# Nanobody edits against a flavohemoprotein FAD-binding domain

The target was the FAD-binding FR-type domain of Bacillus cereus flavohemoprotein.

Target sequence: KDFRNFVVVKKVKESDVITSFYLKPEDGGKVSSFIPGQYVTVQINIEGETYTHNRQYSLSDAPGKEYYRISVKKEKGVDTPDGKVSNYLHDHVKEGDMLPVSAPAGDFVLN

Starting nanobody, numbered sequentially: EVQLVESGGGVVQPGRSLRLSCAASGFTISEYIMHWVRQAPGKGLEWIGNILPGGETVYNPSLKSLVTISRDDSTNTLYLQMNSLRAEDTAIYYCARGPFVGGEYPPNGFYYWGKGTLVTVSS

All structures and binding effects here were computed, not measured.

## E31→Y + Y32→W

In the binder's CDR1, E31 made a backbone hydrogen bond to target S15 but sat near the like-charged D16, while Y32 rested on target V17. The pair probably made no difference to predicted binding, so the starting design remained the template, the best design so far.

Y31 took over target V17 and W32 reached target K73. Losing the hydrogen bond may have offset any relief from charge repulsion.

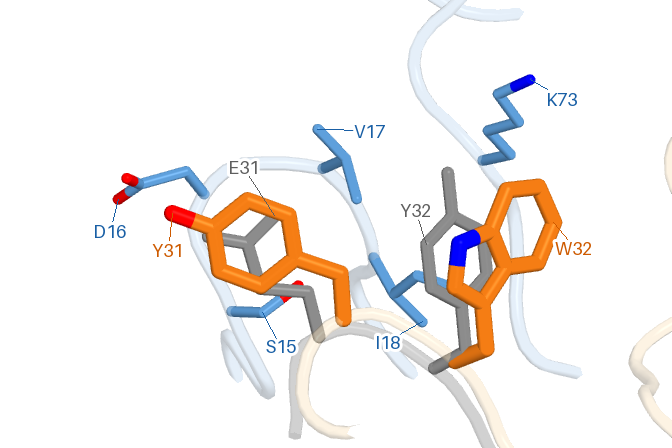
E31→Y + Y32→W near target S15, D16, V17 and K73, with old side chains gray, new ones orange and target residues blue. Dashes in these pictures mark polar contacts in a single prediction; the text follows the consensus of the predictions, so the two can differ.

## V58→Y

V58, in CDR2, lay against target D61 and A62. As I read the prediction, tyrosine was a loss for binding, and it was dropped.

The mutant could not be placed reliably on the target. Perhaps the ring was too bulky for this spot.

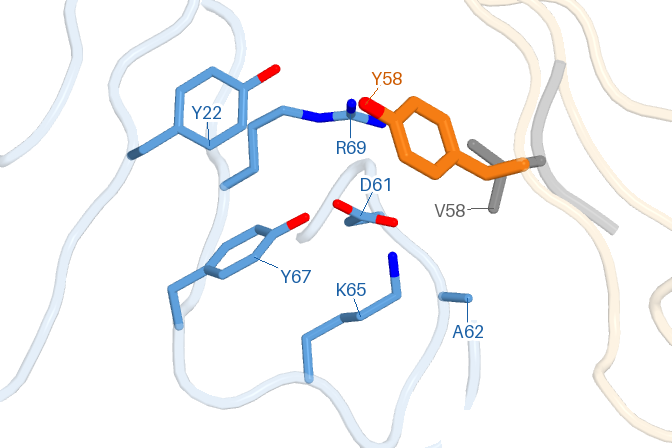
V58→Y beside target D61, A62 and K65.

## R97→Y

R97, in CDR3, held its positive charge near target K73. With tyrosine there, the computed result was about the same binding, and the template stood.

Y97 found no lasting partner, and binder V37 and F110 lost contacts along target V109–L110. Those losses may have cancelled the benefit of removing the charge.

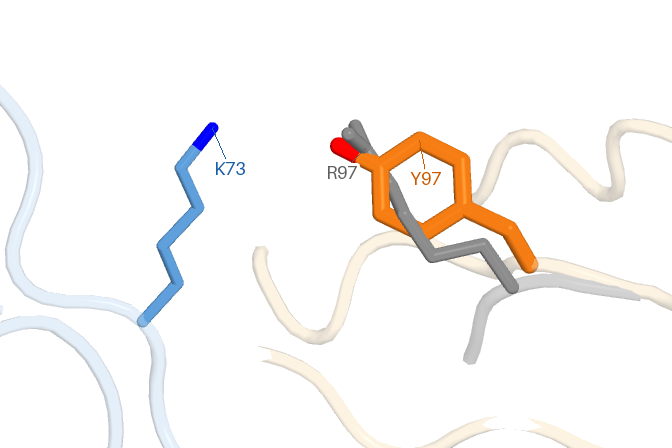
R97→Y beside target K73.

## L52→I

L52, in CDR2, leaned on target E14 and R69. Isoleucine probably impaired binding, going by the prediction, so leucine stayed.

No dependable structure emerged. Since the two residues are isomers, I suspect that branching nearer the backbone spoiled the fit.

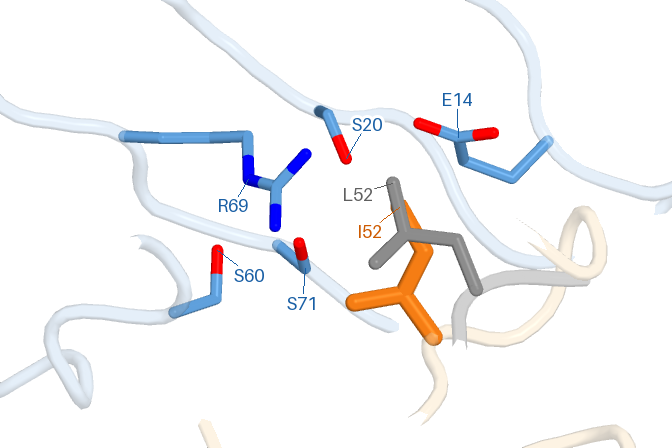
L52→I near target E14 and R69.

## L52→K + N108→R

Besides L52, this mutant changed CDR3's N108, which hydrogen-bonded to target D107 and N111. To my eye, the pair was a predicted loss for binding, and it was set aside.

Its binding mode was unresolved. Lysine beside target R69 could have been repulsive, but either edit might have been responsible.

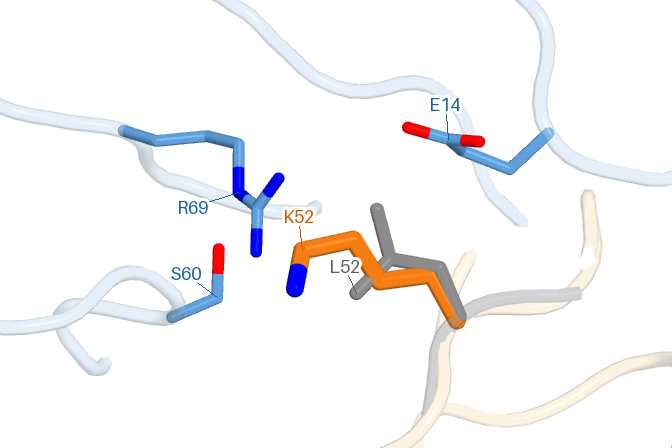
L52→K laid onto the template's pose, near target E14 and R69.

## P53→A + N108→D

CDR2's P53 sat against target E14 and S15, and binder N108 bonded to the backbone of target D107. When the binder took on both edits, predicted binding fell, and neither was kept.

There was no trustworthy pose to inspect. Alanine may have loosened the loop, or aspartate may have repelled target D107.

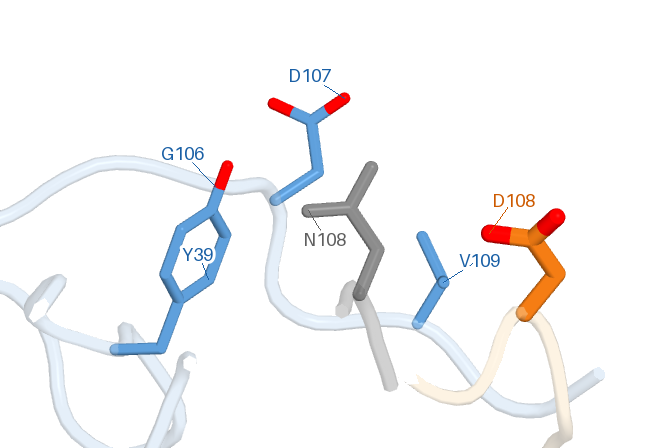
N108→D laid onto the template's pose, near target D107 and V109.

## F100→P

F100, in CDR3, had no consistent contact with the target. Proline probably improved binding in the model, and this mutant became the template.

P100 settled against target S58. Proline restricts the backbone, so it may also have held the loop in a suitable shape.

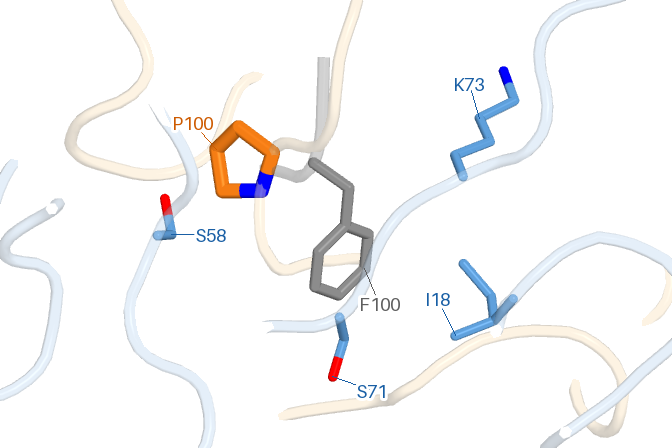
F100→P near target I18, S58 and S71.

## V58→N + F110→W

Binder V58 touched target D61 and A62. In the starting design, CDR3's F110 lay on target F108 and L110 and made backbone hydrogen bonds alongside them. The way I see it, the pair was a gain for predicted binding, and both edits entered the template.

N58 only grazed target S60, D61, A62, K65 and R69, and W110 just brushed target N111. Elsewhere, binder P61 met target P63, and binder E56 approached the like-charged target D61. Asparagine plausibly suited this polar patch, but such light contacts did not explain the gain.

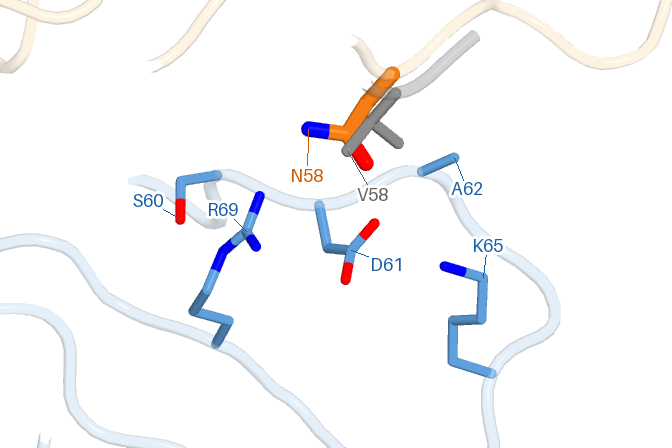
V58→N among target S60, D61, K65 and R69.

## N58→V

This edit restored valine where N58 skimmed the target around D61. The computed result was a large loss of binding, so N58 stayed.

V58 regained target D61 and A62, but the binder shifted. Its V101 met target I18, S71 and V72, while CDR1 lost contacts with target S15, V17 and I18. Alongside binder W110, asparagine apparently supported a better overall seating.

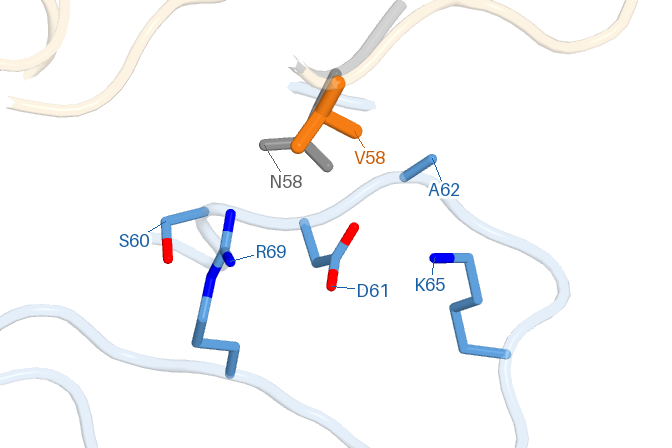
N58→V beside target D61 and A62.

## W110→F

Binder W110 made only glancing contact with target N111. Restoring phenylalanine probably impaired binding, by a wide margin in the prediction, and tryptophan was retained.

No reliable pose showed why. Since each single reversion did badly, binder N58 and W110 seemed to depend on each other.

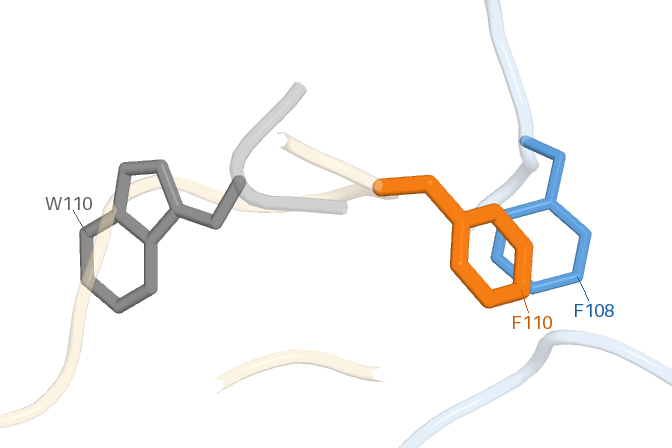
W110→F laid onto the template's pose, beside target F108.

## L52→I + G103→L

Binder L52 rested on target R69, and CDR3's G103 shared a backbone hydrogen bond with target Q56. I read this pair as a heavy loss for predicted binding, and it was discarded.

The complex was too uncertain to interpret. Isoleucine had already hurt alone, and a side chain at binder position 103 may have obstructed the backbone pairing.

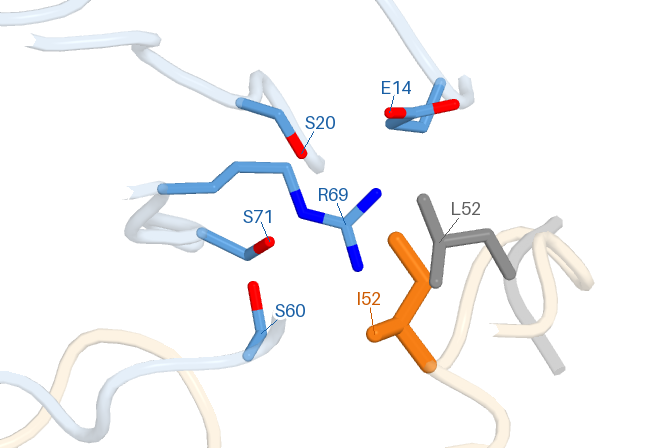
L52→I near target E14, S60 and R69.

## Y32→F + P107→K

Binder Y32 now contacted target V17, I18 and K73, while CDR3's P107 lay on target Y39. Taking on both edits brought a steep fall in modelled binding, leaving the template unchanged.

The mutant had no convincing placement. Proline packs well against aromatic rings, so lysine may have forfeited that fit, though this pair alone could not show it.

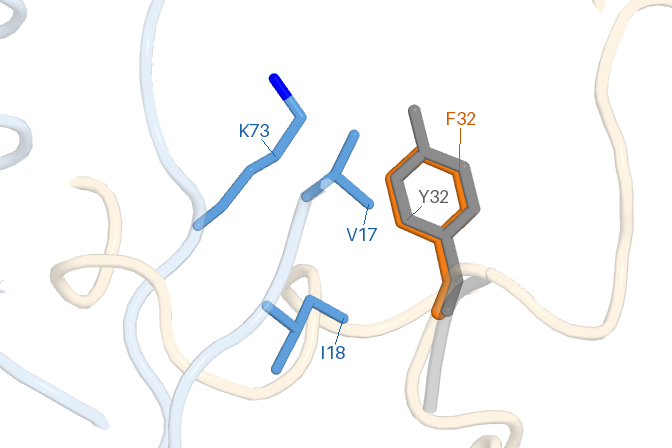
Y32→F laid onto the template's pose, near target V17, I18 and K73.

## G103→S + N108→G

Binder G103 paired with target Q56, while binder N108 by now hardly reached target V109 and N111. The edits probably impaired binding severely, according to the model, and were dropped.

The new contacts were uncertain. Removing one glycine and adding another could have reshaped CDR3.

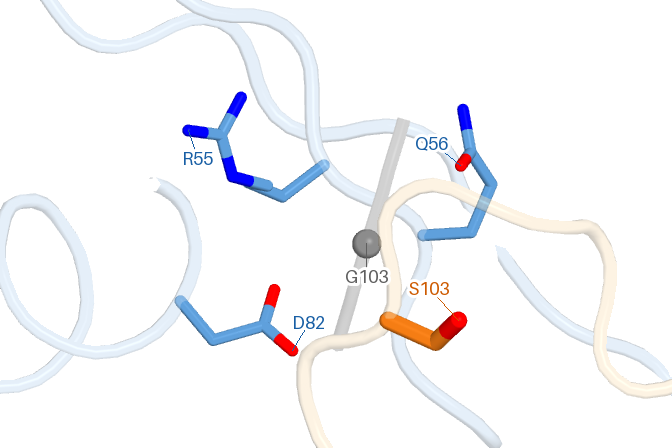
G103→S near target R55, Q56 and D82.

## E56→Y

E56, in CDR2, formed a salt bridge with target R69 despite the nearby acid D61. In my reading, tyrosine was a major predicted loss for binding, so glutamate stayed.

No clear pose resulted, but tyrosine cannot supply that salt bridge, which likely outweighed the repulsion.

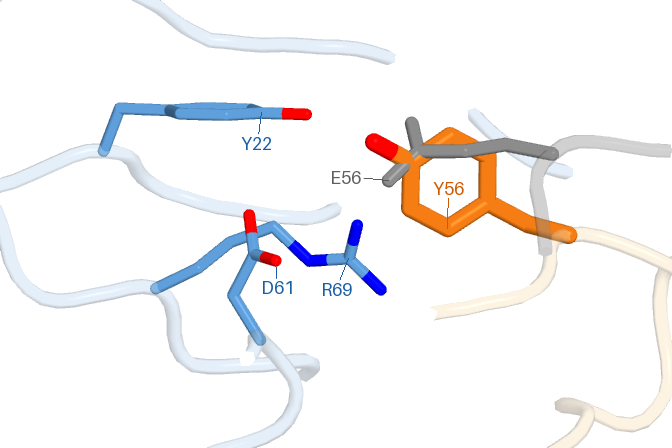
E56→Y near target Y22, D61 and R69.

## Y32→F + G109→Y

Binder Y32 covered target V17, I18 and K73, and CDR3's G109 made a backbone hydrogen bond to target N111. With both edits, the result was an improvement in predicted binding and a new template.

F32 kept the same partners, suggesting that the hydroxyl was dispensable. Y109 traded the hydrogen bond for packing against target F108, where its ring plausibly buried more hydrophobic surface.

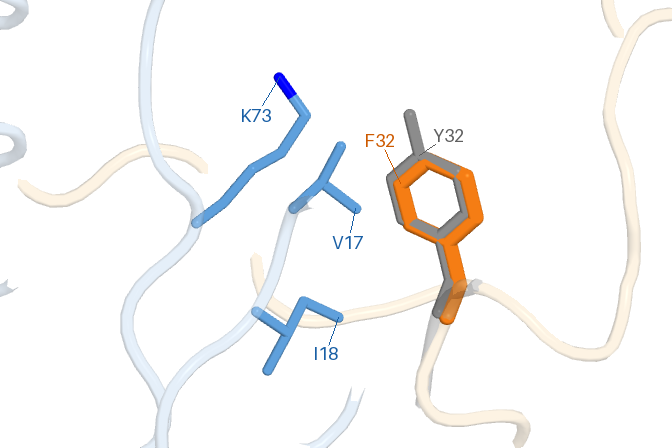
Y32→F beside target V17, I18 and K73.

## Y111→S

The binder's Y111, in CDR3, had no stable target partner. Serine probably impaired binding, sharply so in the model, and was not adopted.

S111 had no partner either, so contacts did not explain the drop. The ring may have supported CDR3 from within.

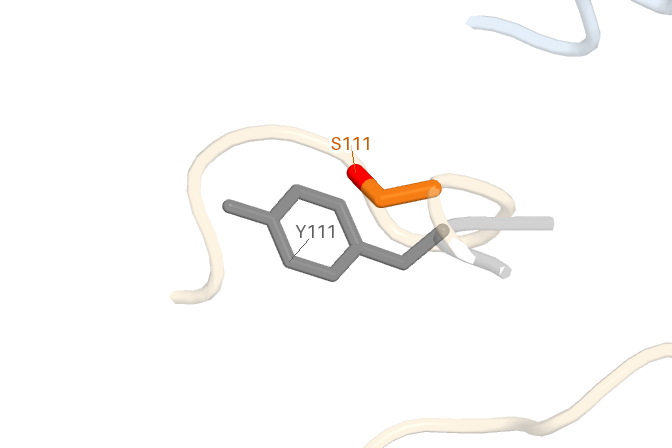
Y111→S with the template laid onto the mutant's pose and no target residue close enough to draw.

## E104→M + Y105→A

In CDR3, E104 lightly touched target N54, R55 and Q56, and Y105 grazed that same Q56. As I see it, the pair was a large loss for computed binding, and the template held.

No credible complex was found. These residues may have shaped the loop beside binder G103, but their effects could not be separated.

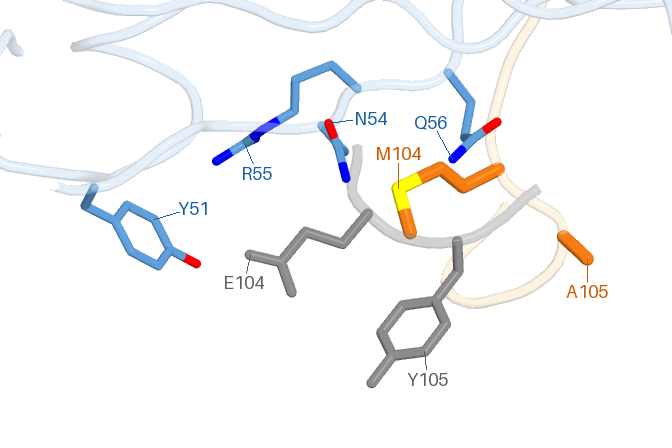
E104→M + Y105→A laid onto the template's pose, near target N54, R55 and Q56.

## Y109→G

Binder Y109 lay against target F108. Returning it to glycine produced a loss of predicted binding, so tyrosine remained.

G109 merely skimmed target V109 and N111. Because binder F32 was still present, this isolated a contribution from Y109, probably its aromatic packing.

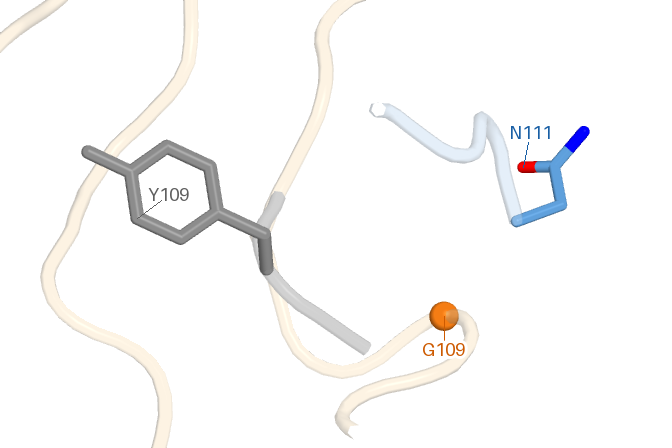
Y109→G near target N111, with the template laid onto the mutant's pose.

## P107→N + Y109→L

Binder P107 nestled against target Y39 and Q56, and binder Y109 against target F108. The pair probably impaired binding greatly, on the model's evidence, and was rejected.

Neither replacement held a steady contact, although binder N58 gained one with target D61. Losing the packing on both target rings was the likely cause.

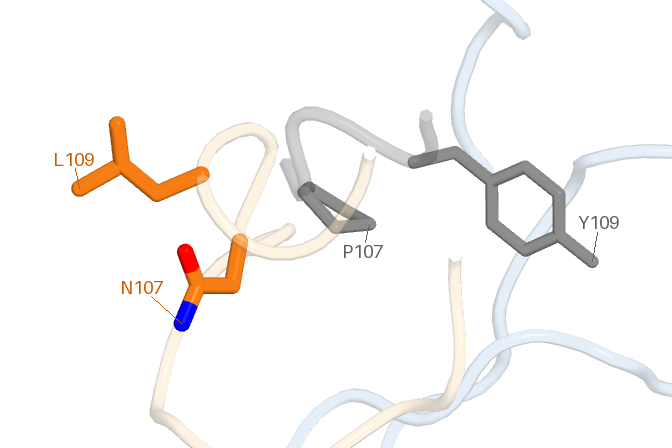
P107→N + Y109→L with the template laid onto the mutant's pose and no target residue close enough to draw.

## The best design: Y32→F + V58→N + F100→P + G109→Y + F110→W

This design ranked far above the start in predicted binding, with a moderately confident interface.

Final sequence: EVQLVESGGGVVQPGRSLRLSCAASGFTISEFIMHWVRQAPGKGLEWIGNILPGGETNYNPSLKSLVTISRDDSTNTLYLQMNSLRAEDTAIYYCARGPPVGGEYPPNYWYYWGKGTLVTVSS

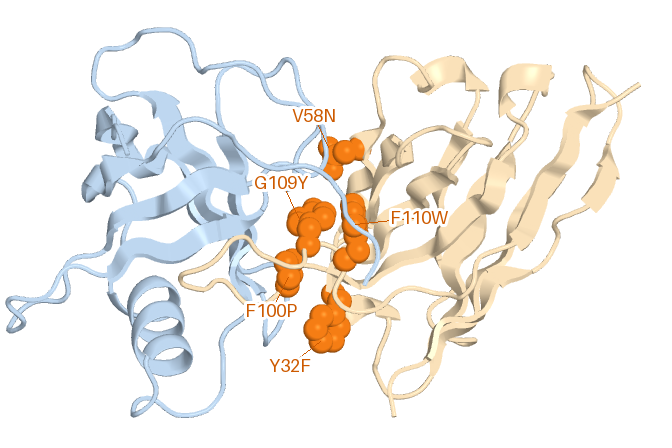
The final complex, with the target pale blue, the binder pale orange and side chains that differ from the start as orange spheres.

## What this target wanted

The predictions favored hydrophobic cover for target F108 and L110. Binder Y109 and W110 both lay on that phenylalanine in the final model, and the unedited framework residues L45, W47, Y94 and W113 completed the patch. A ring at binder position 32 covered target V17, I18 and K73.

In CDR2, they favored leucine at 52 and an acid at 56, both against target R69, plus asparagine at 58 when paired with binder W110. In CDR3, they favored proline at 100 and, on evidence from paired edits only, glycine at 103 against target Q56 and proline at 107 against target Y39.

They argued against isoleucine at binder position 52, tyrosine at 56 or 58, and stripping the ring from 109. I would also avoid treating CDR3 residues as free to change just because they make little contact: replacing Y111, or E104 and Y105 together, carried a large predicted cost.